Designing a helical minibinder against a DUF3833 protein

The chosen site on the DUF3833 domain-containing protein of Terasakiispira papahanaumokuakeensis poses a problem of mixed chemistry. Exposed aromatic rings on its strands and loops lie among charged side chains, many of them acidic. A binder has to cover the rings without stranding those charges away from water or a partner. All structures and binding outcomes described here come from computation, not from experiment.

Target sequence: MGILKVKSWHIACGLLFVGLVGCSSPEVRDYENTTPQFDIQSYFAGQTWASGMVQDFSGEVTRRFTVSIEGHTDAKGHFIMDEHFQYANGETSQRVWTFKPVDEHCFEGSAADVIGTAYACQYGHAVHMNYDLSVELDKGDYWTFAIEDWLYLQPDGTVLNRSTMRKWGFSVGSITISFSKQAPRTAGSE

Starting binder, 63 residues: DDDDEDDQLDKLIGELEKLLRALEARLAAKEADPDADPEQIENLRRFIAEVRRSIERLKRRRQ

Co-folded model of the target and the binder:
Amino acid sequence: MGILKVKSWHIACGLLFVGLVGCSSPEVRDYENTTPQFDIQSYFAGQTWASGMVQDFSGEVTRRFTVSIEGHTDAKGHFIMDEHFQYANGETSQRVWTFKPVDEHCFEGSAADVIGTAYACQYGHAVHMNYDLSVELDKGDYWTFAIEDWLYLQPDGTVLNRSTMRKWGFSVGSITISFSKQAPRTAGSE
Amino acid sequence: DDDDEDDQLDKLIGELEKLLRALEARLAAKEADPDADPEQIENLRRFIAEVRRSIERLKRRRQ
Repeated sequence: MGILKVKSWHIACGLLFVGLVGCSSPEVRDYENTTPQFDIQSYFAGQTWASGMVQDFSGEVTRRFTVSIEGHTDAKGHFIMDEHFQYANGETSQRVWTFKPVDEHCFEGSAADVIGTAYACQYGHAVHMNYDLSVELDKGDYWTFAIEDWLYLQPDGTVLNRSTMRKWGFSVGSITISFSKQAPRTAGSE
Repeated sequence: DDDDEDDQLDKLIGELEKLLRALEARLAAKEADPDADPEQIENLRRFIAEVRRSIERLKRRRQ
């Protein structure tokens, strides 16, 4: 009887406006009022442990790894992150990041396998970082990938990281990493 | 050891060939689309050429 057009009206407001609002990608500053506050230098100071994976363009997991990370501020005021990777296939690698503060929110970063300058900014619980990464495919053969990293500090003190790898503007893979200040349980505990 | 090096090289070639097939399929789809962005088509052709050159160099080392 009274199948009013109520569903059209009201839901039109909710549905239409949500759809329109969702058209743009977030910027890291959009998170500035969120908590907990993610301060890169405070979080990564001392020892941090990570676990992660690489997926190719099809979503297939191609690498799994753990990382041991030591962070400290040097005498020049630059923040150093010494990352020691261990891959599931037994290979290991190291990357040393140097982050120079440029203001209260942002850093300029460098590492041996980074071309030019990495840019990282922290707002609220989020960090956004981008850089060009040189990857050796084989002896003397290098490819450059554009990396976009998002890191999100969780209420329990862990960090979730999602990265996108692009070449010539096309996504070729993704990286997922979880960070913790608590040492892994696999260190022989019973 | 030579066997370990050959195995790693074969895995890399396989990964690049998988990528190449995906890029070639994407190019075919874009070339069939009259609204496709020509700059994306050109960039995709450049990427495919780079992948092919890398595969060729790796296969020569395999021989």

The binder meets the target with two helices. The first lies against target F57 and reaches L137, while the second runs past W168, W143 and D138. Each mutant is compared with the parent sequence, meaning the best design so far, and replaces it only by doing better in the prediction.

The first mutant combines F47D and E50I, and predicted affinity falls. In the parent's second helix, F47 packs against target W143, K167, W168 and V172, while E50 touches W143, forms a salt bridge with K167 and hydrogen bonds to W168. The mutant has no reliable bound structure. A charge on the aromatic patch and the loss of the salt bridge are both plausible causes.

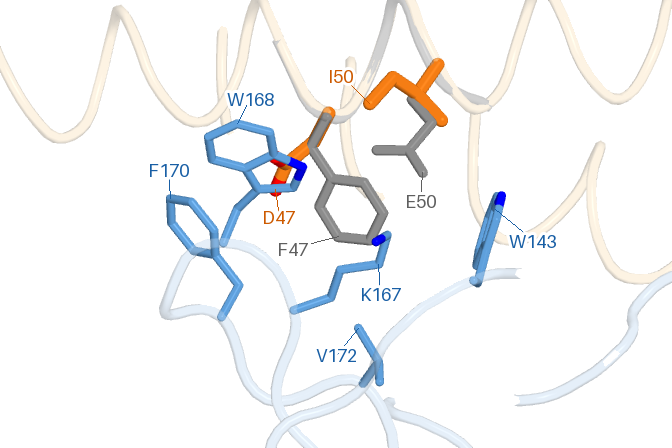
F47D and E50I laid onto the parent's pose near target W143, K167, W168, F170 and V172, with old side chains gray, new ones orange and target residues blue. In every panel, a dashed line is a polar contact in that particular model; the discussion ignores those that don't recur across predictions.

Pairing A22V with E50R is expected to hurt. A22, in the first helix, rests on target F57, and valine adds bulk there. Arginine at 50 would face target K167 with a like charge. The model cannot place this mutant with confidence, and the two effects cannot be separated.

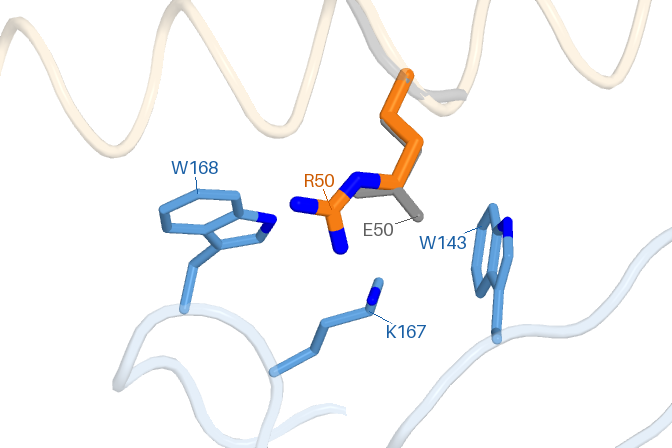
E50R superimposed on the parent's pose, beside target W143, K167 and W168.

With A22R alone, the modelled interaction gets weaker. The small methyl group against target F57 gives way to a long, charged side chain, and no dependable pose emerges. The helix may approach the ring too closely to leave room for it.

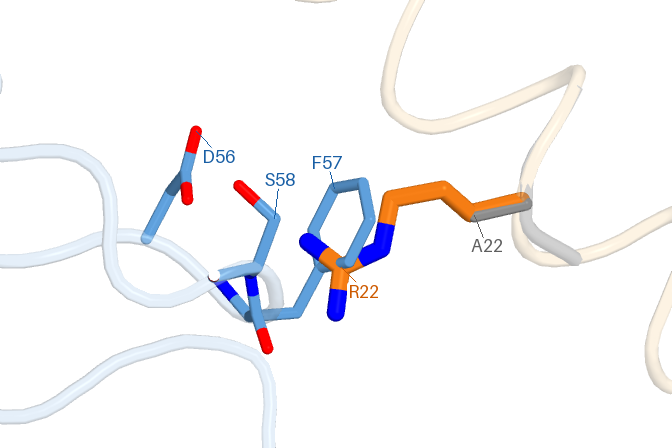
A22R overlaid on the parent's pose, with target D56, F57 and S58.

E50Y comes out behind in the prediction, and its placement is uncertain. Tyrosine might seem a good neighbor for target W143 and W168, but it cannot reproduce the salt bridge to K167. This single substitution suggests that the glutamate matters in its own right.

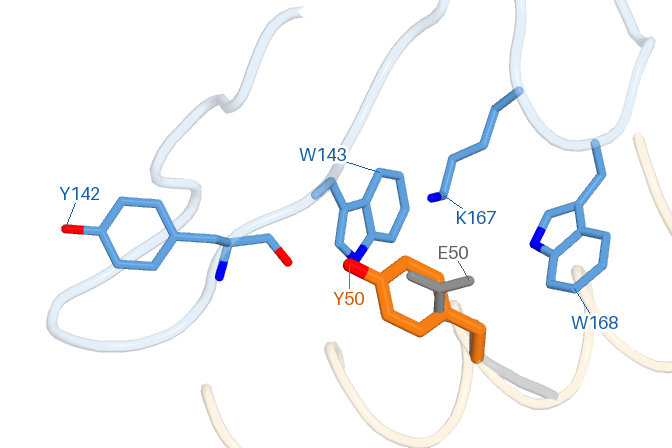
E50Y laid onto the parent's pose among target Y142, W143, K167 and W168.

When D7S and L58M are made together, predicted affinity rises sharply. Position 7, in the first helix, has no persistent target contact as either residue. Near the end of the second helix, L58 packs against target D138, whereas M58 reaches both D138 and L137. The longer, flexible methionine probably extends the nonpolar contact, although an indirect contribution from S7 cannot be excluded. Both substitutions enter the parent sequence.

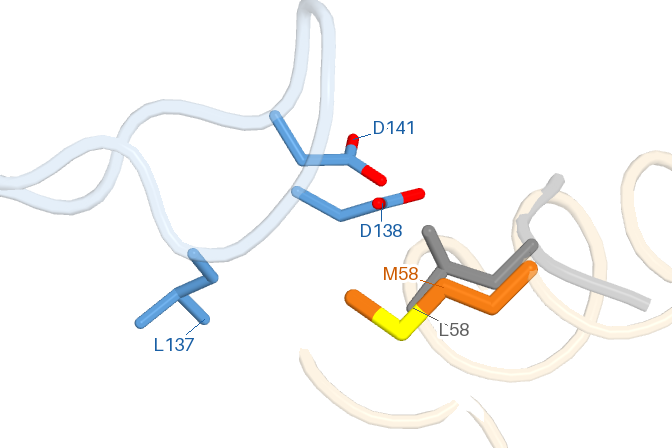
L58M beside target L137, D138 and D141.

F47I is expected to reduce affinity greatly. In the current parent, F47 touches target F170 as well as W143, K167, W168 and V172, but the isoleucine mutant finds no convincing pose. Hydrophobicity alone appears insufficient: a short, branched side chain probably cannot span the surface that a flat ring covers.

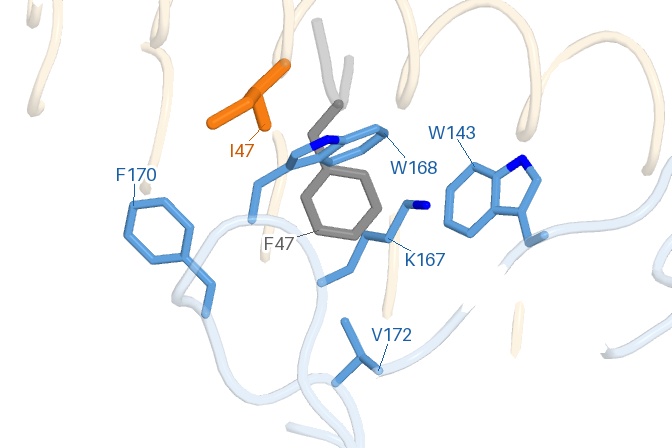
F47I with target W143, K167, W168, F170 and V172.

The substitution V51W makes the modelled interaction much weaker. V51 packs on target W143 from the second helix, one turn beyond F47. With tryptophan there, the binding arrangement becomes uncertain, perhaps because so large a ring holds the helix away from the target.

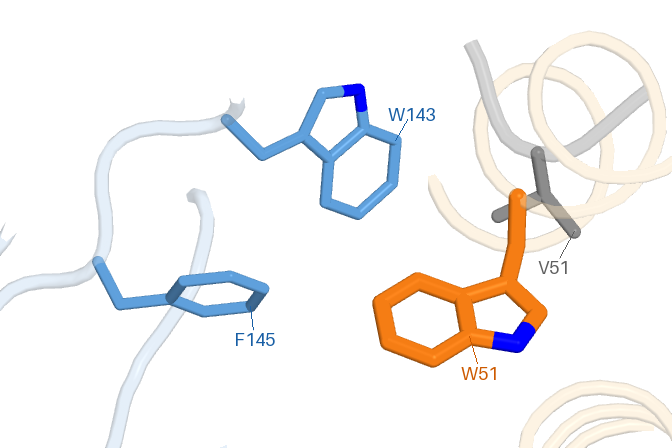
V51W near target W143 and F145.

Q40V is expected to enhance affinity. Early in the second helix, Q40 only grazes target F170, while valine packs against it. A compact hydrocarbon likely suits the exposed ring better than an amide, which is costly to remove from water. V40 is carried forward.

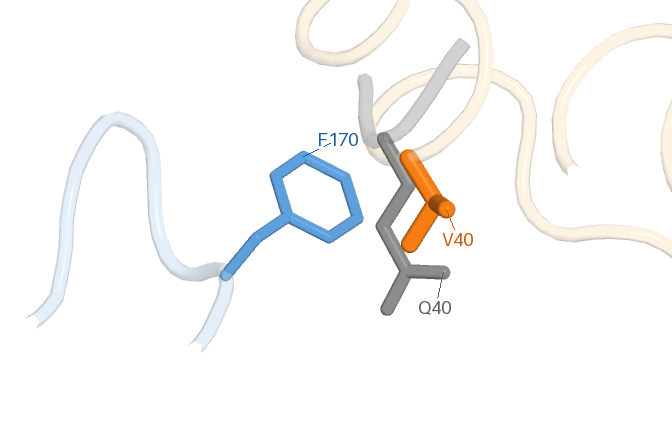
Q40V next to target F170.

One turn along, L44Y lands far behind in the prediction. Both leucine and tyrosine pack on target F170, so the contacts do not explain the difference. The rigid, larger ring may fit poorly among neighboring binder side chains.

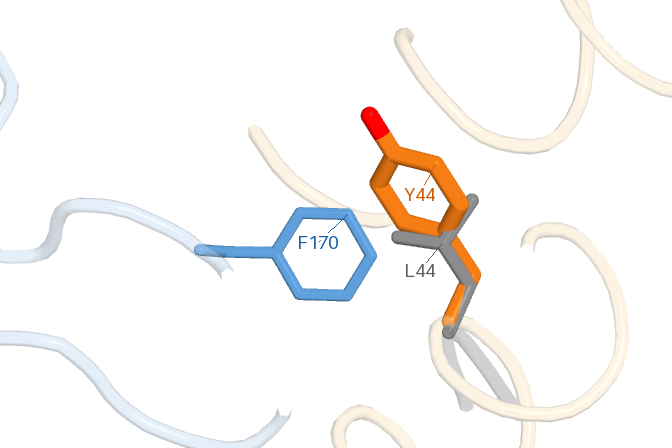
L44Y next to target F170.

For the mutant carrying L9I and A22V, predicted affinity falls. In the first helix, L9 brushes target D138, but I9 makes no lasting contact. V22 still packs on target F57, yet binder K18 loses its hydrogen bond to target S58. Extra bulk at 22 could nudge the helix away from that loop, though either substitution may be responsible.

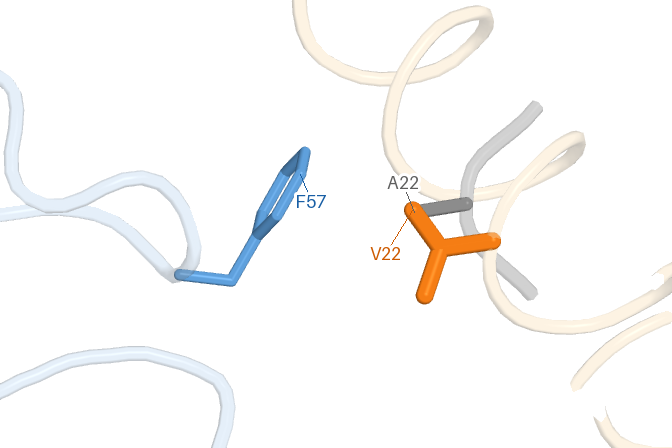
A22V against target F57.

K18W is expected to hurt. From the first helix, K18 forms salt bridges with target D56 and E60, hydrogen bonds to S58 and lies along F57. Tryptophan packs on F57 and S58 but gives up the polar interactions. Lysine seems better suited because it offers both a hydrocarbon stem for the ring and a positive tip for the acids.

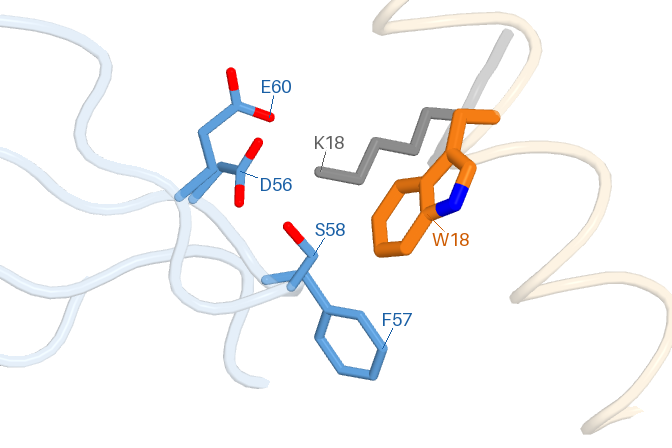
K18W with target D56, F57, S58 and E60.

Combining L19V and R61E brings a steep fall in predicted affinity, with no trustworthy pose. L19 spans target F57 and W143 from the first helix, and R61 pairs with target D138 at the end of the second. Valine shortens the nonpolar reach and glutamate would repel D138, so either change could do the damage.

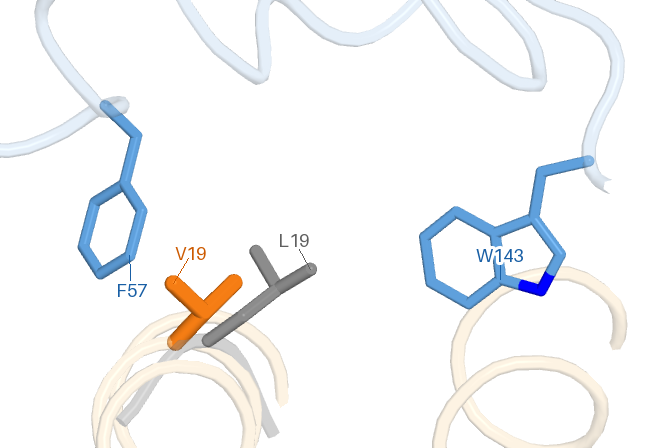
L19V superimposed on the parent's pose, with target F57 and W143.

L9M comes out behind in the prediction. Like leucine, methionine only skims target D138, and elsewhere binder E50 gains a hydrogen bond to target W143. These contacts offer no explanation for the decline.

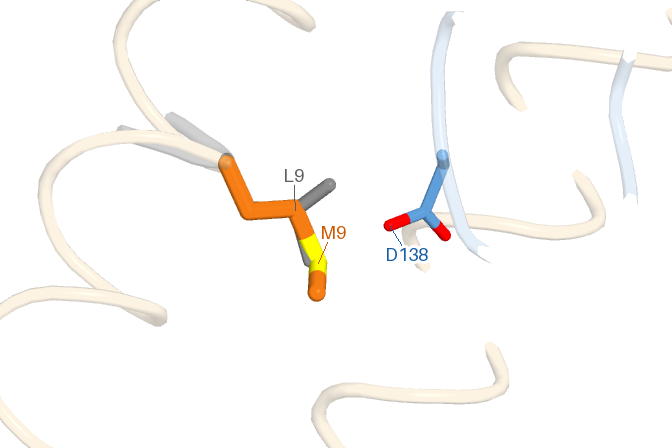
L9M near target D138.

With L12F and R61N, the modelled interaction gets far weaker and no clear pose remains. L12, in the first helix, packs on target L137, where phenylalanine may be too bulky. Asparagine cannot replace the salt bridge from R61 to target D138. Both mutants altered at 61 fare badly, but each carries another substitution, so the evidence for arginine is indirect.

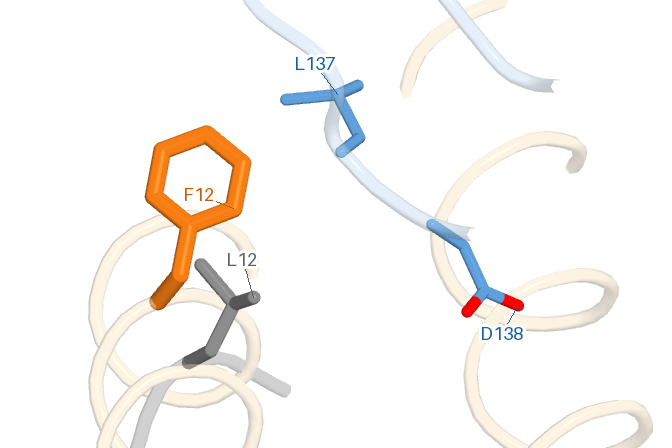
L12F beside target L137 and D138.

Together, L44R and E50D are expected to hurt severely. Arginine puts a charge where leucine covers target F170. Aspartate keeps the charge of E50 but is one carbon shorter, and may struggle to reach target K167 and W168. Without a credible bound structure, both explanations remain conjecture.

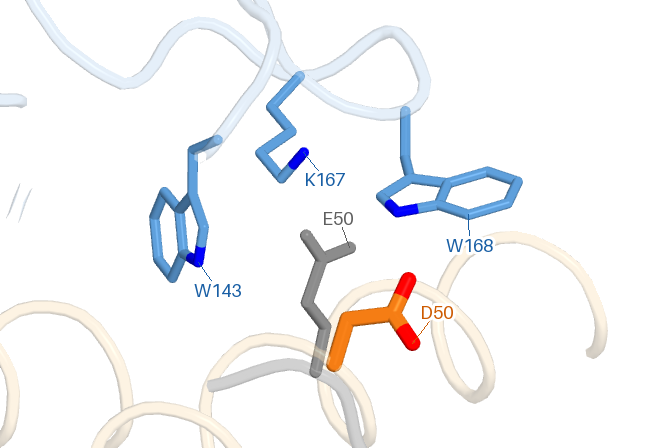
E50D overlaid on the parent's pose, near target W143, K167 and W168.

M58R causes predicted affinity to drop sharply. Arginine trades methionine's packing on target L137 and D138 for salt bridges with D138 and D141. Elsewhere, binder L19 loses contact with target W143, and binder S54 loses its hydrogen bonds to D141 and W143. The new ion pairs apparently come at the expense of the central fit, so a nearby acid is not sufficient reason to add a positive charge.

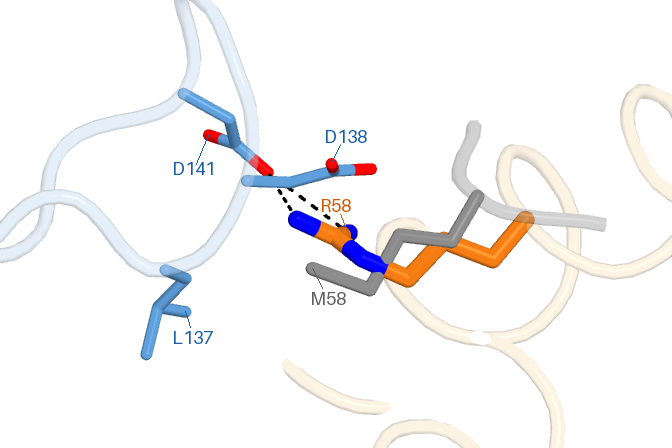
M58R with target L137, D138 and D141.

R26L is expected to help. Both residues pack on target F170 from the first helix, so the contacts alone do not account for the gain. Leucine may cover the ring without the cost of partly burying a charge, which would echo Q40V. It joins the parent sequence.

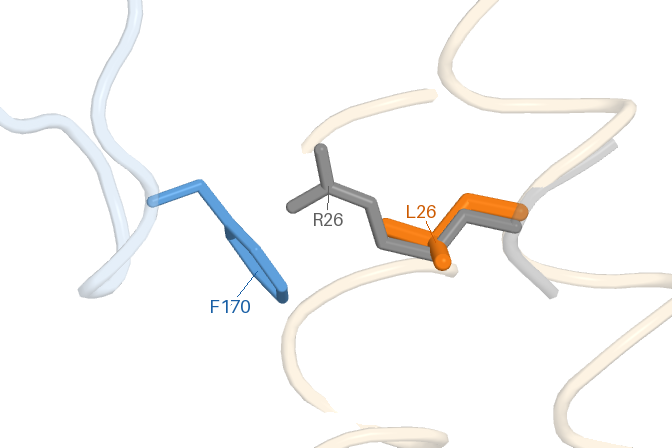
R26L against target F170.

With F47W, predicted affinity falls. Tryptophan keeps the contacts with target K167, W168, F170 and V172 but loses W143. Binder N43 gains a hydrogen bond to the W168 backbone, while binder E15 loses its packing on target T62 and its salt bridge with R63. An unfavorable approach of binder K11 to R63 also disappears. Such distant changes suggest that the larger ring shifts the whole binder.

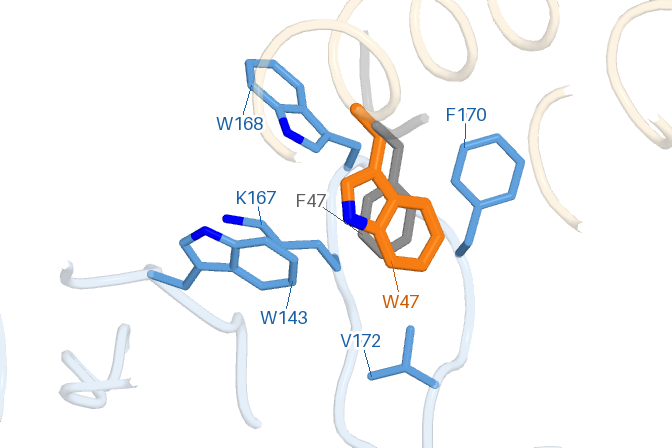
F47W among target W143, K167, W168, F170 and V172.

The best design carries D7S, R26L, Q40V and L58M. It comes out far ahead of the start in the prediction, and its interface is modelled with confidence.

Final binder: DDDDEDSQLDKLIGELEKLLRALEALLAAKEADPDADPEVIENLRRFIAEVRRSIERMKRRRQ

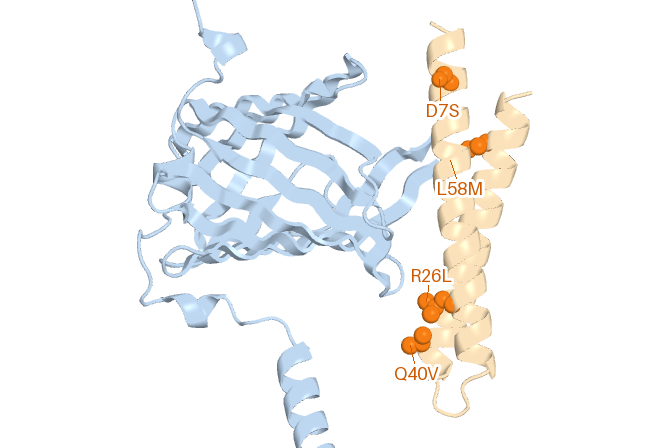
The final complex, with the target pale blue, the binder pale orange and side chains that differ from the start shown as orange spheres.

Against this target, the predictions favor a closely fitted nonpolar center bordered by matching charges. Binder position 47 does best with phenylalanine, between the smaller isoleucine and the larger tryptophan. Target F170 is best covered by aliphatic side chains, here L26, V40 and L44, while small A22 and V51 sit against target F57 and W143. Binder L12, L16 and L19 continue the nonpolar surface, and M58 extends it to target L137, although these residues are not all tested individually.

At the border, the models favor lysine at 18 for target D56 and E60, and glutamate at 50 for K167 and W168. The final design also pairs binder E15, R57 and R61 with target R63, D141 and D138, respectively. The predictions argue against large aromatics at 44 and 51, arginine at 22 or 58, and exchanging the salt bridges at 18 or 50 for an aromatic ring.